# Editing a nanobody against a bacterial SET domain protein

The target is a bacterial SET domain-containing protein.

Target sequence: MNQGAALYIHPGVKVRPCAWGYGVFTDAFIKAGDLIEECHYVKLPRAHSQNPQLQDYVFQLQWAANEAPREGEWVALVLGYGMIYNHAREPNTAYHREVARDLFCYHALRDIHPGEQLCISYGEDWWMSREQGVPA

Starting nanobody sequence: EVQLVESGGRLVRTGGSLRLSCAASGLTSSNYNDSWFRQAPGKEREVVADIYSLGGVTWHADFVKGRFTISRDNAKNTVYLQMNSLKPEDTAVYYCARIDIRGKDEYAHWGQGTQVTVSS

In silico complex, binder last:
């Protein structure tokens, strides 16, 4: 088991101000499929995330590594830049769970060029729960 | 909607081999992670191996490295666990699970489990 390995973040990736407050950008080319960032997270009971401002940042978590998943019980506060990625209708970034190390891992869906913002999809359910359409 | 059905668990001798299968139906997303877990009596469930849907990146626990291999047949929507050089400590109920990621939401699906017993 690789204990103590540093979590990865692509060296060209930076947080910068933008119209939404802050966003994640790259100063370097990132190839489709490349790993962008590995993030730890803090797990909270869903009942403790009812604050509307917090609701905009949490990820819905169906399971944690060492226990059977329970539907709808937990949310994640994703660390690193994990909660800073903004939404795009056609995202260039996605995440997945690496179950073994209990991480959120962000990767490029397409080639991403210097100067671009790295955006994920928040999903239709996220937008519909806020009574707004999905932004372009 | 996603249903997972494990099969292939049985009694085998130490040093033997076994292949577990997990057939999925109702696939609705291209962004998901499939995992094998195991749970021995009186012990906590532990992850054995992972395979990610995009790019096919795999991970295996150190205690099975070199002995077990996770793989996926996309045409059959089936995930496999090839188990070689089996030991009595591999005795457990093996579960497959799929985390289907849709935006900032993940939906977990579990199979019913299949028993693997390794005799001395």
């Amino acid at each position: 088991m690789n204990q103590g390995a540093a979590l990865y973040i692509h060296p060209g990736v930076k947080v910068r101000p933008c119209a939404w407050g802050y966003g994640v950008f790259t100063d370097a080319f990132i190839k489709a499929g490349d790993l962008i960032e590995e993030c730890h997270y803090v797990k909270l009971p869903r009942a403790h995330s009812q604050n509307p401002q917090l609701q905009d940042y949490v990820f819905q978590l169906q399971w944690a590594a060492n226990e059977a998943p329970r539907e709808g019980e937990w949310v994640a506060l994703v660390l690193g830049y994990g909660m800073i990625y903004n939404h795009a209708r056609e995202p260039n970034t996605a995440y997945h769970r690496e179950v073994a190390r209990d991480l959120f891992c962000y990767h490029a869906l397409r080639d991403i060029h210097p100067g671009e913002q790295l955006c994920i999809s928040y999903g239709e359910d996220w937008w519909m729960s806020r009574e707004q359409g999905v932004p372009a | 909607e996603v249903q997972l059905v494990e099969s292939g668990g049985r009694l085998v001798r130490t040093g033997g081999s076994l292949r577990l299968s997990c057939a999925a139906s109702g696939l609705t997303s291209s962004n998901y992670n499939d995992s094998w877990f195991r749970q021995a009596p009186g012990k906590e469930r532990e992850v054995v191996a992972d395979i990610y849907s995009l790019g096919g990146v795999t991970w295996h626990a150190d205690f099975v490295k070199g002995r077990f291999t996770i793989s996926r047949d996309n045409a059959k929507n089936t995930v496999y666990l090839q188990m070689n050089s089996l030991k009595p400590e591999d005795t457990a109920v093996y579960y497959c699970a799929r985390i289907d990621i849709r935006g900032k939401d993940e939906y977990a699906h579990w199979g019913q489990g299949t028993q693997v017993t390794v005799s001395s």

Nothing here has been measured in a lab: every structure and every effect is a computed prediction.

1. What does Y52S/K104R do to the starting nanobody, our first template? The binder's Tyr52, in CDR2, rests against target His96 and hydrogen-bonds to His107. Its Lys104, in CDR3, bonds to the target backbone at Asp56 and Tyr57 and lies against Phe59 and Tyr122. Predicted affinity falls sharply, and no reliable pose emerges. Serine may leave a gap and arginine may fit less neatly, but the two effects cannot be separated.

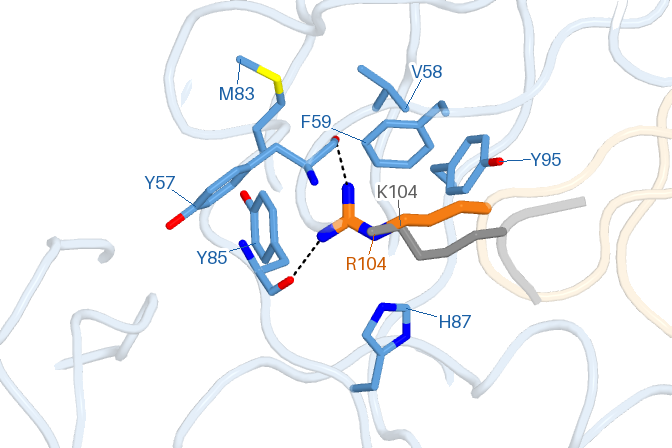
K104R is shown near target Tyr57, Phe59 and Tyr95, with the old side chain in gray, the new one in orange and target residues in blue. In every panel, a dashed line is a polar contact in that particular model; the discussion ignores those that don't recur across predictions.

2. How does N33S/D50V fare? The binder's Asn33, in CDR1, only grazes target His96, Arg97 and Val99, while its Asp50, in CDR2, hydrogen-bonds to the target backbone at Val99 and Ala100. This mutant ranks lower, and its position on the target is uncertain. A likely cost is that valine's side chain cannot form those bonds.

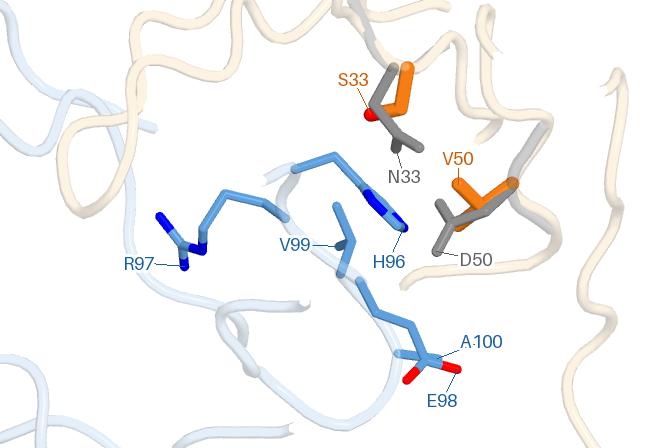
D50V and N33S are laid onto the template's pose beside target residues His96 to Ala100.

3. What happens with A97Y/I99Y, at two CDR3 positions that both lean on target Trp63? The pair is predicted to destabilize the complex severely. There is no dependable structure to inspect, but two bulky rings may be more than the space beside the tryptophan can hold.

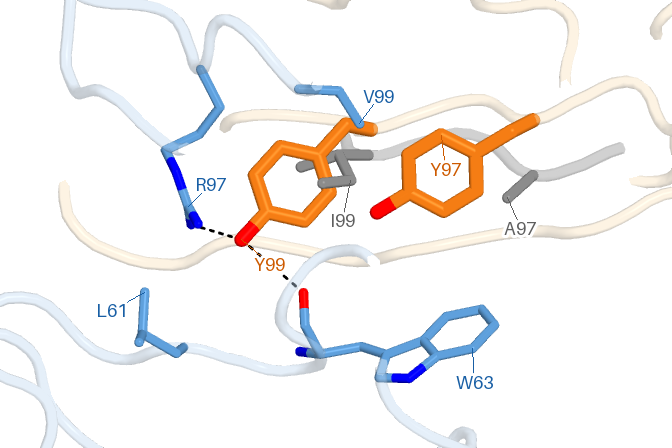
A97Y and I99Y appear with target Leu61, Trp63, Arg97 and Val99.

4. Where does Y52S/K104W rank? It removes the binder's ring beside target His96 and His107, and puts a large one in place of the lysine that bonds to target Asp56 and Tyr57. It ranks far lower, with no convincing binding mode. Tryptophan has neither lysine's flexible stem nor its charged tip, so it probably cannot serve the same backbone groups.

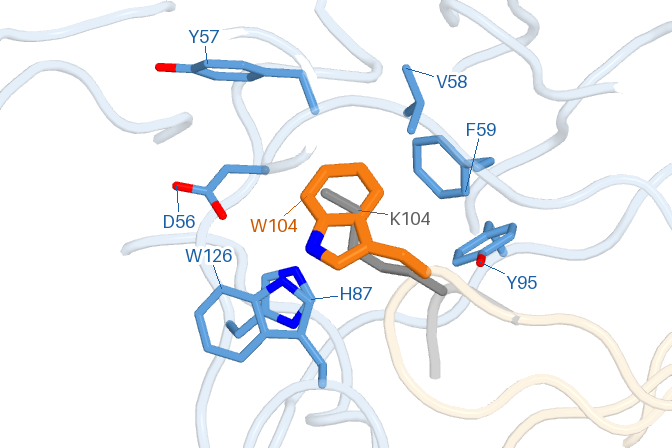
K104W is drawn among target Asp56, Tyr57, Phe59 and Trp126.

5. And Y52A/K104W, with alanine replacing the tyrosine at the target's two histidines, and tryptophan again replacing the backbone-bonding lysine? This mutant is also predicted to bind much more weakly, and it cannot be placed with confidence. Alanine and serine give the same verdict, which may reflect the shared tryptophan, too small a side chain at binder position 52, or both.

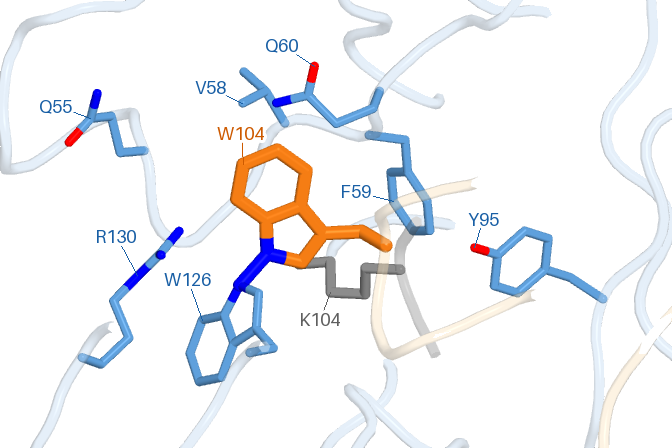
K104W is shown with target Val58, Phe59, Gln60 and Trp126.

6. What comes of N33T/W59N? The binder's Asn33 makes only glancing contact around target Arg97, and its Trp59, in CDR2, sits against target Ala100. Predicted affinity rises, and this mutant becomes the template. Thr33 now hydrogen-bonds to the backbone of target Arg97, while Asn59 bonds to target Glu98 and touches Arg101. The binder's Asp50 also settles against that glutamate. Compact polar side chains seem to suit this charged stretch, though either edit could account for the gain.

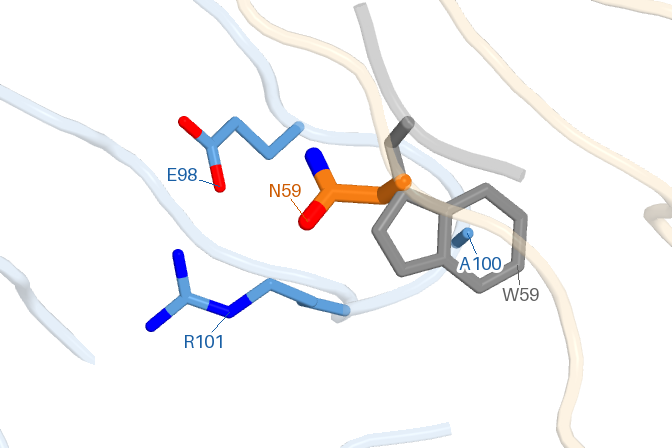
W59N is seen beside target Glu98, Ala100 and Arg101.

7. How does the new template respond to D50V/N59Y? Its Asp50 bonds to the target backbone at Val99 and Ala100, and its Asn59 to target Glu98. Predicted affinity drops steeply, leaving no trustworthy pose. The edits plausibly disrupt neighbouring hydrogen bonds, since valine has no polar group and tyrosine holds its own much farther out than asparagine does.

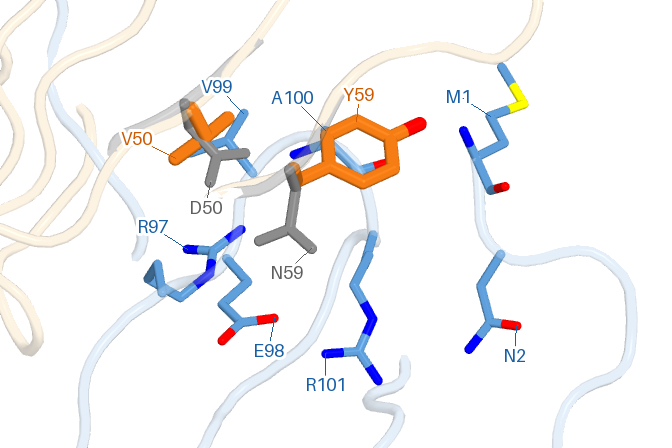
D50V and N59Y are overlaid on the template's pose near target residues Arg97 to Arg101.

8. What about S35R/N59F? The binder's Ser35, in CDR1, just brushes target Val99, and its Asn59 engages target Glu98 and Arg101. The mutant ranks far below the template, and its contacts are too uncertain to read. Phenylalanine cannot hydrogen-bond to the glutamate, and a long, charged arginine may be hard to house beside the target's valine.

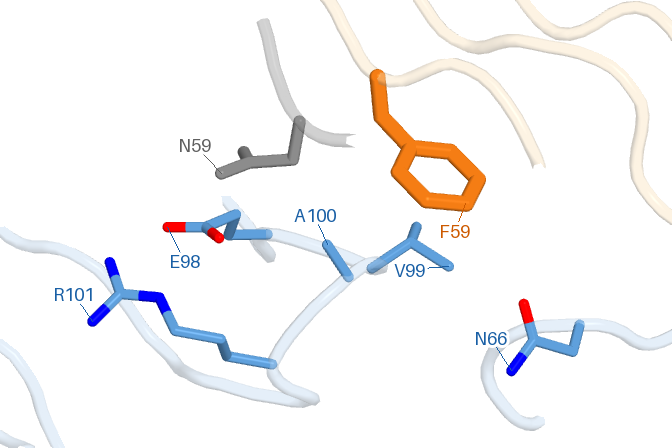
N59F is pictured with target Glu98, Val99, Ala100 and Arg101.

9. Which way does N59W/D105N move the prediction? It returns tryptophan to the position facing target Glu98 and Arg101, and neutralizes the binder's Asp105, a CDR3 residue that touches target Gln60 near the like-charged Asp125. Binding is predicted to be far weaker. Trp59 still bonds to target Glu98 but touches Ala100 in place of Arg101, and the binder's Asp50 loses contact with the glutamate. Asn105 stays against target Gln60, so the rearrangement around the tryptophan looks the likelier cause.

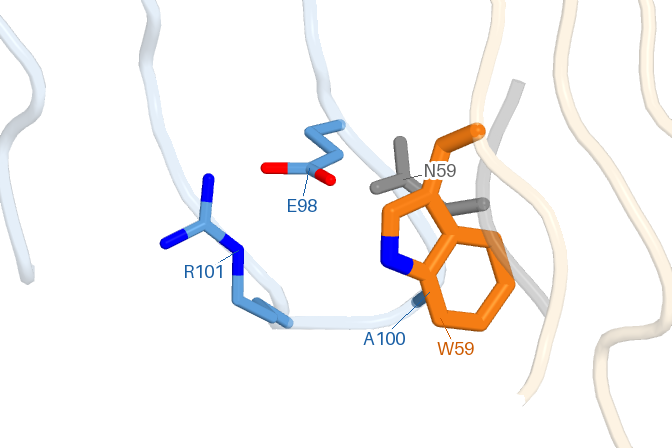
N59W is drawn next to target Glu98, Ala100 and Arg101.

10. What is the effect of N31E/D50S? Both original residues hydrogen-bond to the target backbone, CDR1's Asn31 at Tyr95 and CDR2's Asp50 at Val99 and Ala100. Predicted affinity falls. Glu31 loses its bond and hardly meets the target. Ser50 keeps the bond to target Ala100 and gains one to Glu98, but gives up the one to Val99. The new interactions apparently do not make up for the lost backbone bonds.

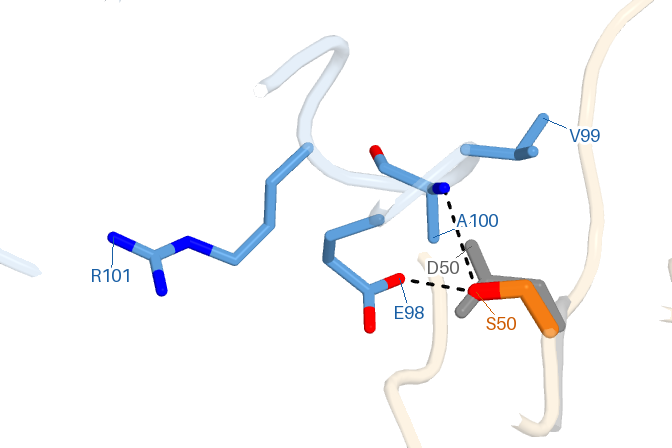
D50S appears alongside target Glu98, Val99, Ala100 and Arg101.

11. How does N31Y/E106H compare? Besides replacing the asparagine that bonds to target Tyr95, it changes the binder's Glu106, in CDR3, which pairs with the target backbone at Gln60, touches Leu61 and forms a salt bridge with Arg97. The edits are predicted to destabilize the complex. Tyr31 lies against target Ala94 and Leu109 without the old bond, and His106 hydrogen-bonds to target Tyr95 and Arg97. Contacts remain plentiful, but a mostly neutral histidine is probably a poor substitute for a negative charge opposite arginine.

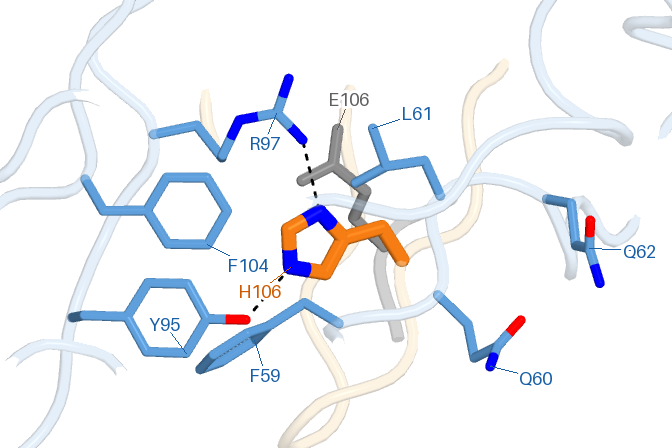
E106H is shown among target Gln60, Leu61, Tyr95, Arg97 and Phe104.

12. What follows from N59W/D105H, which changes the binder's asparagine at target Glu98 and its aspartate at target Gln60? The mutant ranks far lower. Trp59 touches only target Ala100, the binder's Asp50 again parts from target Glu98, and His105 keeps the contact with target Gln60. Two mutants with this tryptophan have now fallen heavily, which casts suspicion on it, although neither tests it alone.

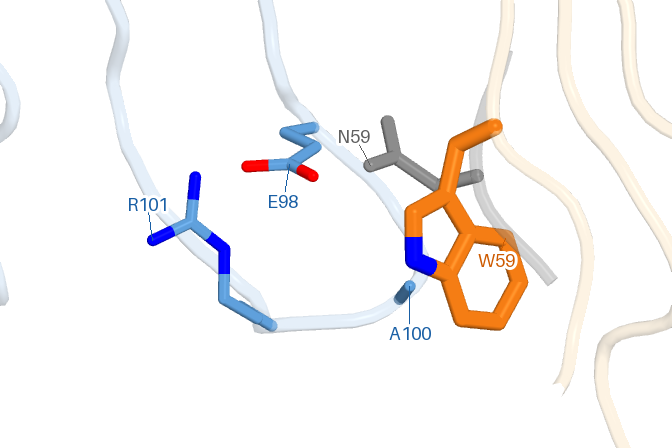
N59W is viewed against target Glu98, Ala100 and Arg101.

13. What if two CDR3 neighbours change together, as K104R/D105H? The binder's Lys104 bonds to the target backbone and lies along Phe59, Tyr122 and Trp126, while its Asp105 touches target Gln60. This mutant is predicted to bind more weakly. Arg104 keeps the bonds to target Asp56, Tyr57 and Gln60 but loses Tyr122 and Trp126, and His105 still touches target Gln60. The site seems to care about lysine's shape as well as its charge.

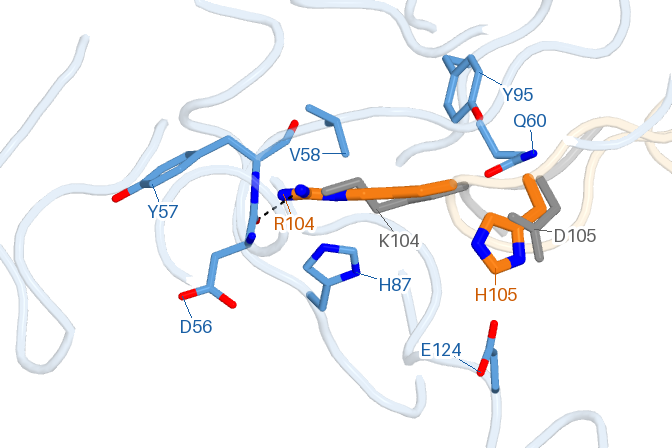
K104R and D105H are drawn with target Asp56, Tyr57, Gln60 and Tyr95.

14. Where does G55V/Y107F land? The binder's Gly55, in CDR2, has no consistent target contact, and its Tyr107, in CDR3, hydrogen-bonds to target Asp125. The mutant ranks higher and is carried forward as the template. Val55 reaches target Gly33 and His107, whereas Phe107 loses the hydrogen bond and only skims target Gln62. Elsewhere, the binder's Phe37 meets target Trp63 and its Ile99 meets target Arg97. Added packing may outweigh the missing hydroxyl, but neither edit can claim the credit alone.

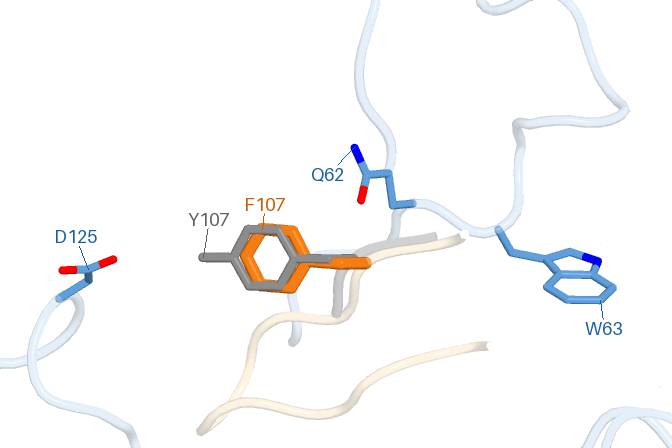
Y107F is shown near target Gln62, Trp63 and Asp125.

15. What does Y52I/I99V do? The binder's Tyr52 contacts target His96 and bonds to His107, and its Ile99 rests on target Trp63 and Arg97. Predicted affinity goes down. Ile52 retains only target His96 and binder Val99 only target Trp63, while the binder's Val55 slips off target Gly33. Both smaller side chains appear to surrender contacts without gaining anything in return.

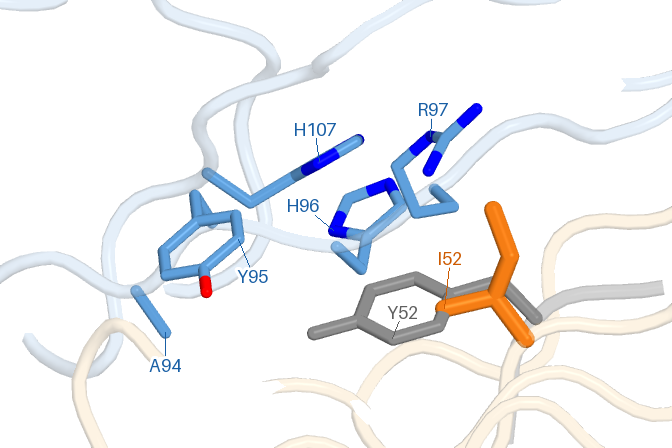
Y52I is pictured beside target Tyr95, His96, Arg97 and His107.

16. How does L54S/F107V turn out? The binder's Leu54, in CDR2, lightly touches target His107 and Leu109, and its Phe107 does the same at target Gln62. The pair is predicted to destabilize the complex greatly. Ser54 gains a hydrogen bond to target His96 and Val107 stays marginal, so the edited sites do not explain the drop. The effect may be indirect, since the binder's Asn59 loses its bond to target Glu98 and its Glu106 loses packing and a bond at target Gln62.

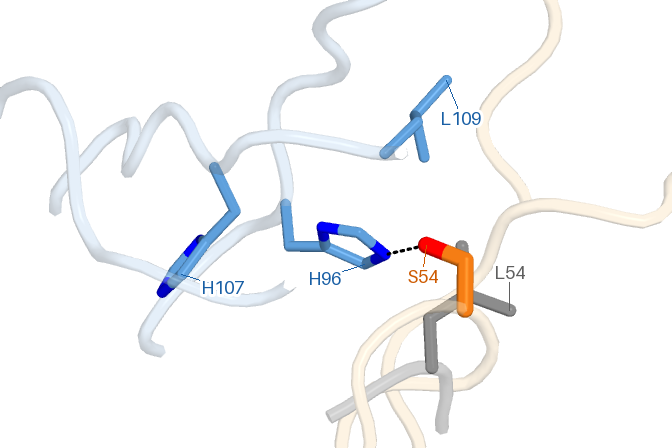
L54S appears with target His96, His107 and Leu109.

17. What is the verdict on Y52N/D105H? It replaces the binder's tyrosine at target His96 and His107, and its aspartate beside target Gln60 and Asp125. The mutant is predicted to bind more tightly and takes over as the template. Asn52 keeps only target His96, but the binder's Val55 now touches that histidine too, and its Val57 reaches target Glu98. His105 nestles against target Gln60, Asp125 and Trp126, plausibly replacing charge repulsion with packing. D105H was also in two lower-ranked mutants, so any benefit depends on its company.

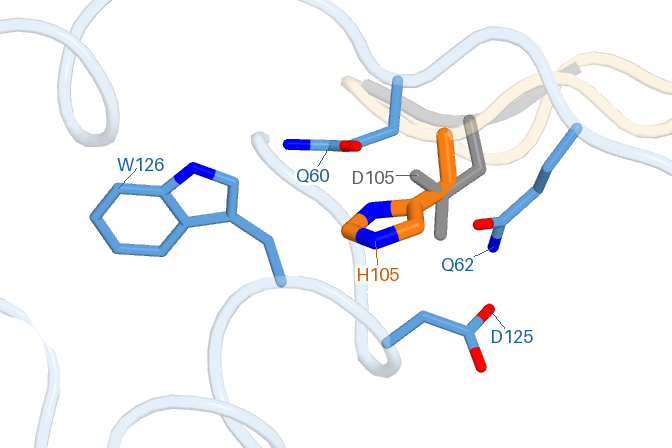
D105H is drawn among target Gln60, Gln62, Asp125 and Trp126.

18. What happens with N31E/D50P, at the binder positions that bond to the target backbone at Tyr95 and at Val99 and Ala100? Predicted affinity plunges, and no credible pose is found. Proline's side chain cannot make aspartate's hydrogen bonds and may distort the binder's strand, while glutamate at position 31 has already failed to keep asparagine's bond.

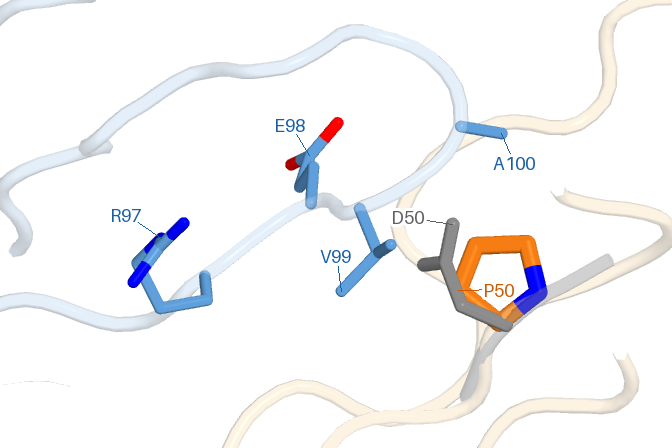
D50P is laid onto the template's pose beside target Arg97, Glu98, Val99 and Ala100.

The best design overall is mutant 17, which carries N33T/Y52N/G55V/W59N/D105H/Y107F. It ranks far higher than the starting nanobody, and its interface is predicted with confidence.

Final sequence: EVQLVESGGRLVRTGGSLRLSCAASGLTSSNYTDSWFRQAPGKEREVVADINSLVGVTNHADFVKGRFTISRDNAKNTVYLQMNSLKPEDTAVYYCARIDIRGKHEFAHWGQGTQVTVSS

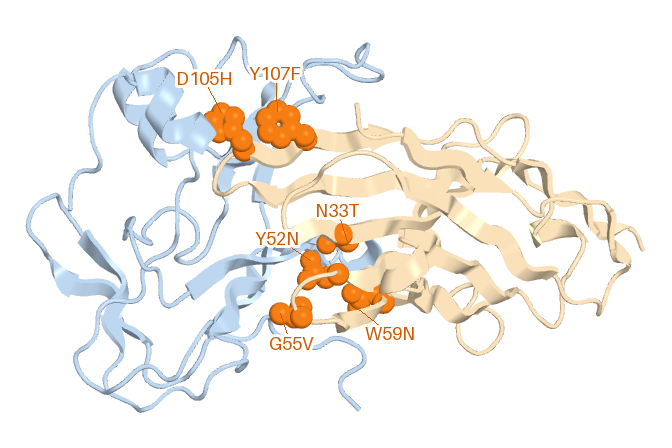
The whole final complex is shown with the target in pale blue, the binder in pale orange and the side chains that differ from the start as orange spheres.

So what does this target want from a binder? Along the target stretch from Tyr95 to Arg101, the predictions favor compact polar side chains. The binder's Asn31, Thr33 and Asp50 bond to the target backbone, and its Asn59 bonds to target Glu98. Modest packing surrounds them, with the binder's Val55 on target His96 and His107, and its framework residues Phe37 and Val47 on target Val99. Binder position 52 can do without a ring, as asparagine serves in the best design, although mutants with serine, alanine or isoleucine there rank lower.

In CDR3, the predictions favor Lys104 reaching the target backbone at Asp56 and Tyr57, and Glu106 pairing with target Arg97. Between them, the best design has histidine in place of an acid next to target Asp125. The binder's Phe107, Ala108 and Trp110 provide nonpolar cover for target Trp63.

The predictions argue against aromatic residues at binder position 59, replacing Asn31, Asp50, Lys104 or Glu106, adding bulk at positions 35, 97 and 99, and shrinking Leu54 and Phe107 together. Every mutant changes two residues at once, so these preferences are inferred from pairs and are best supported where several mutants agree.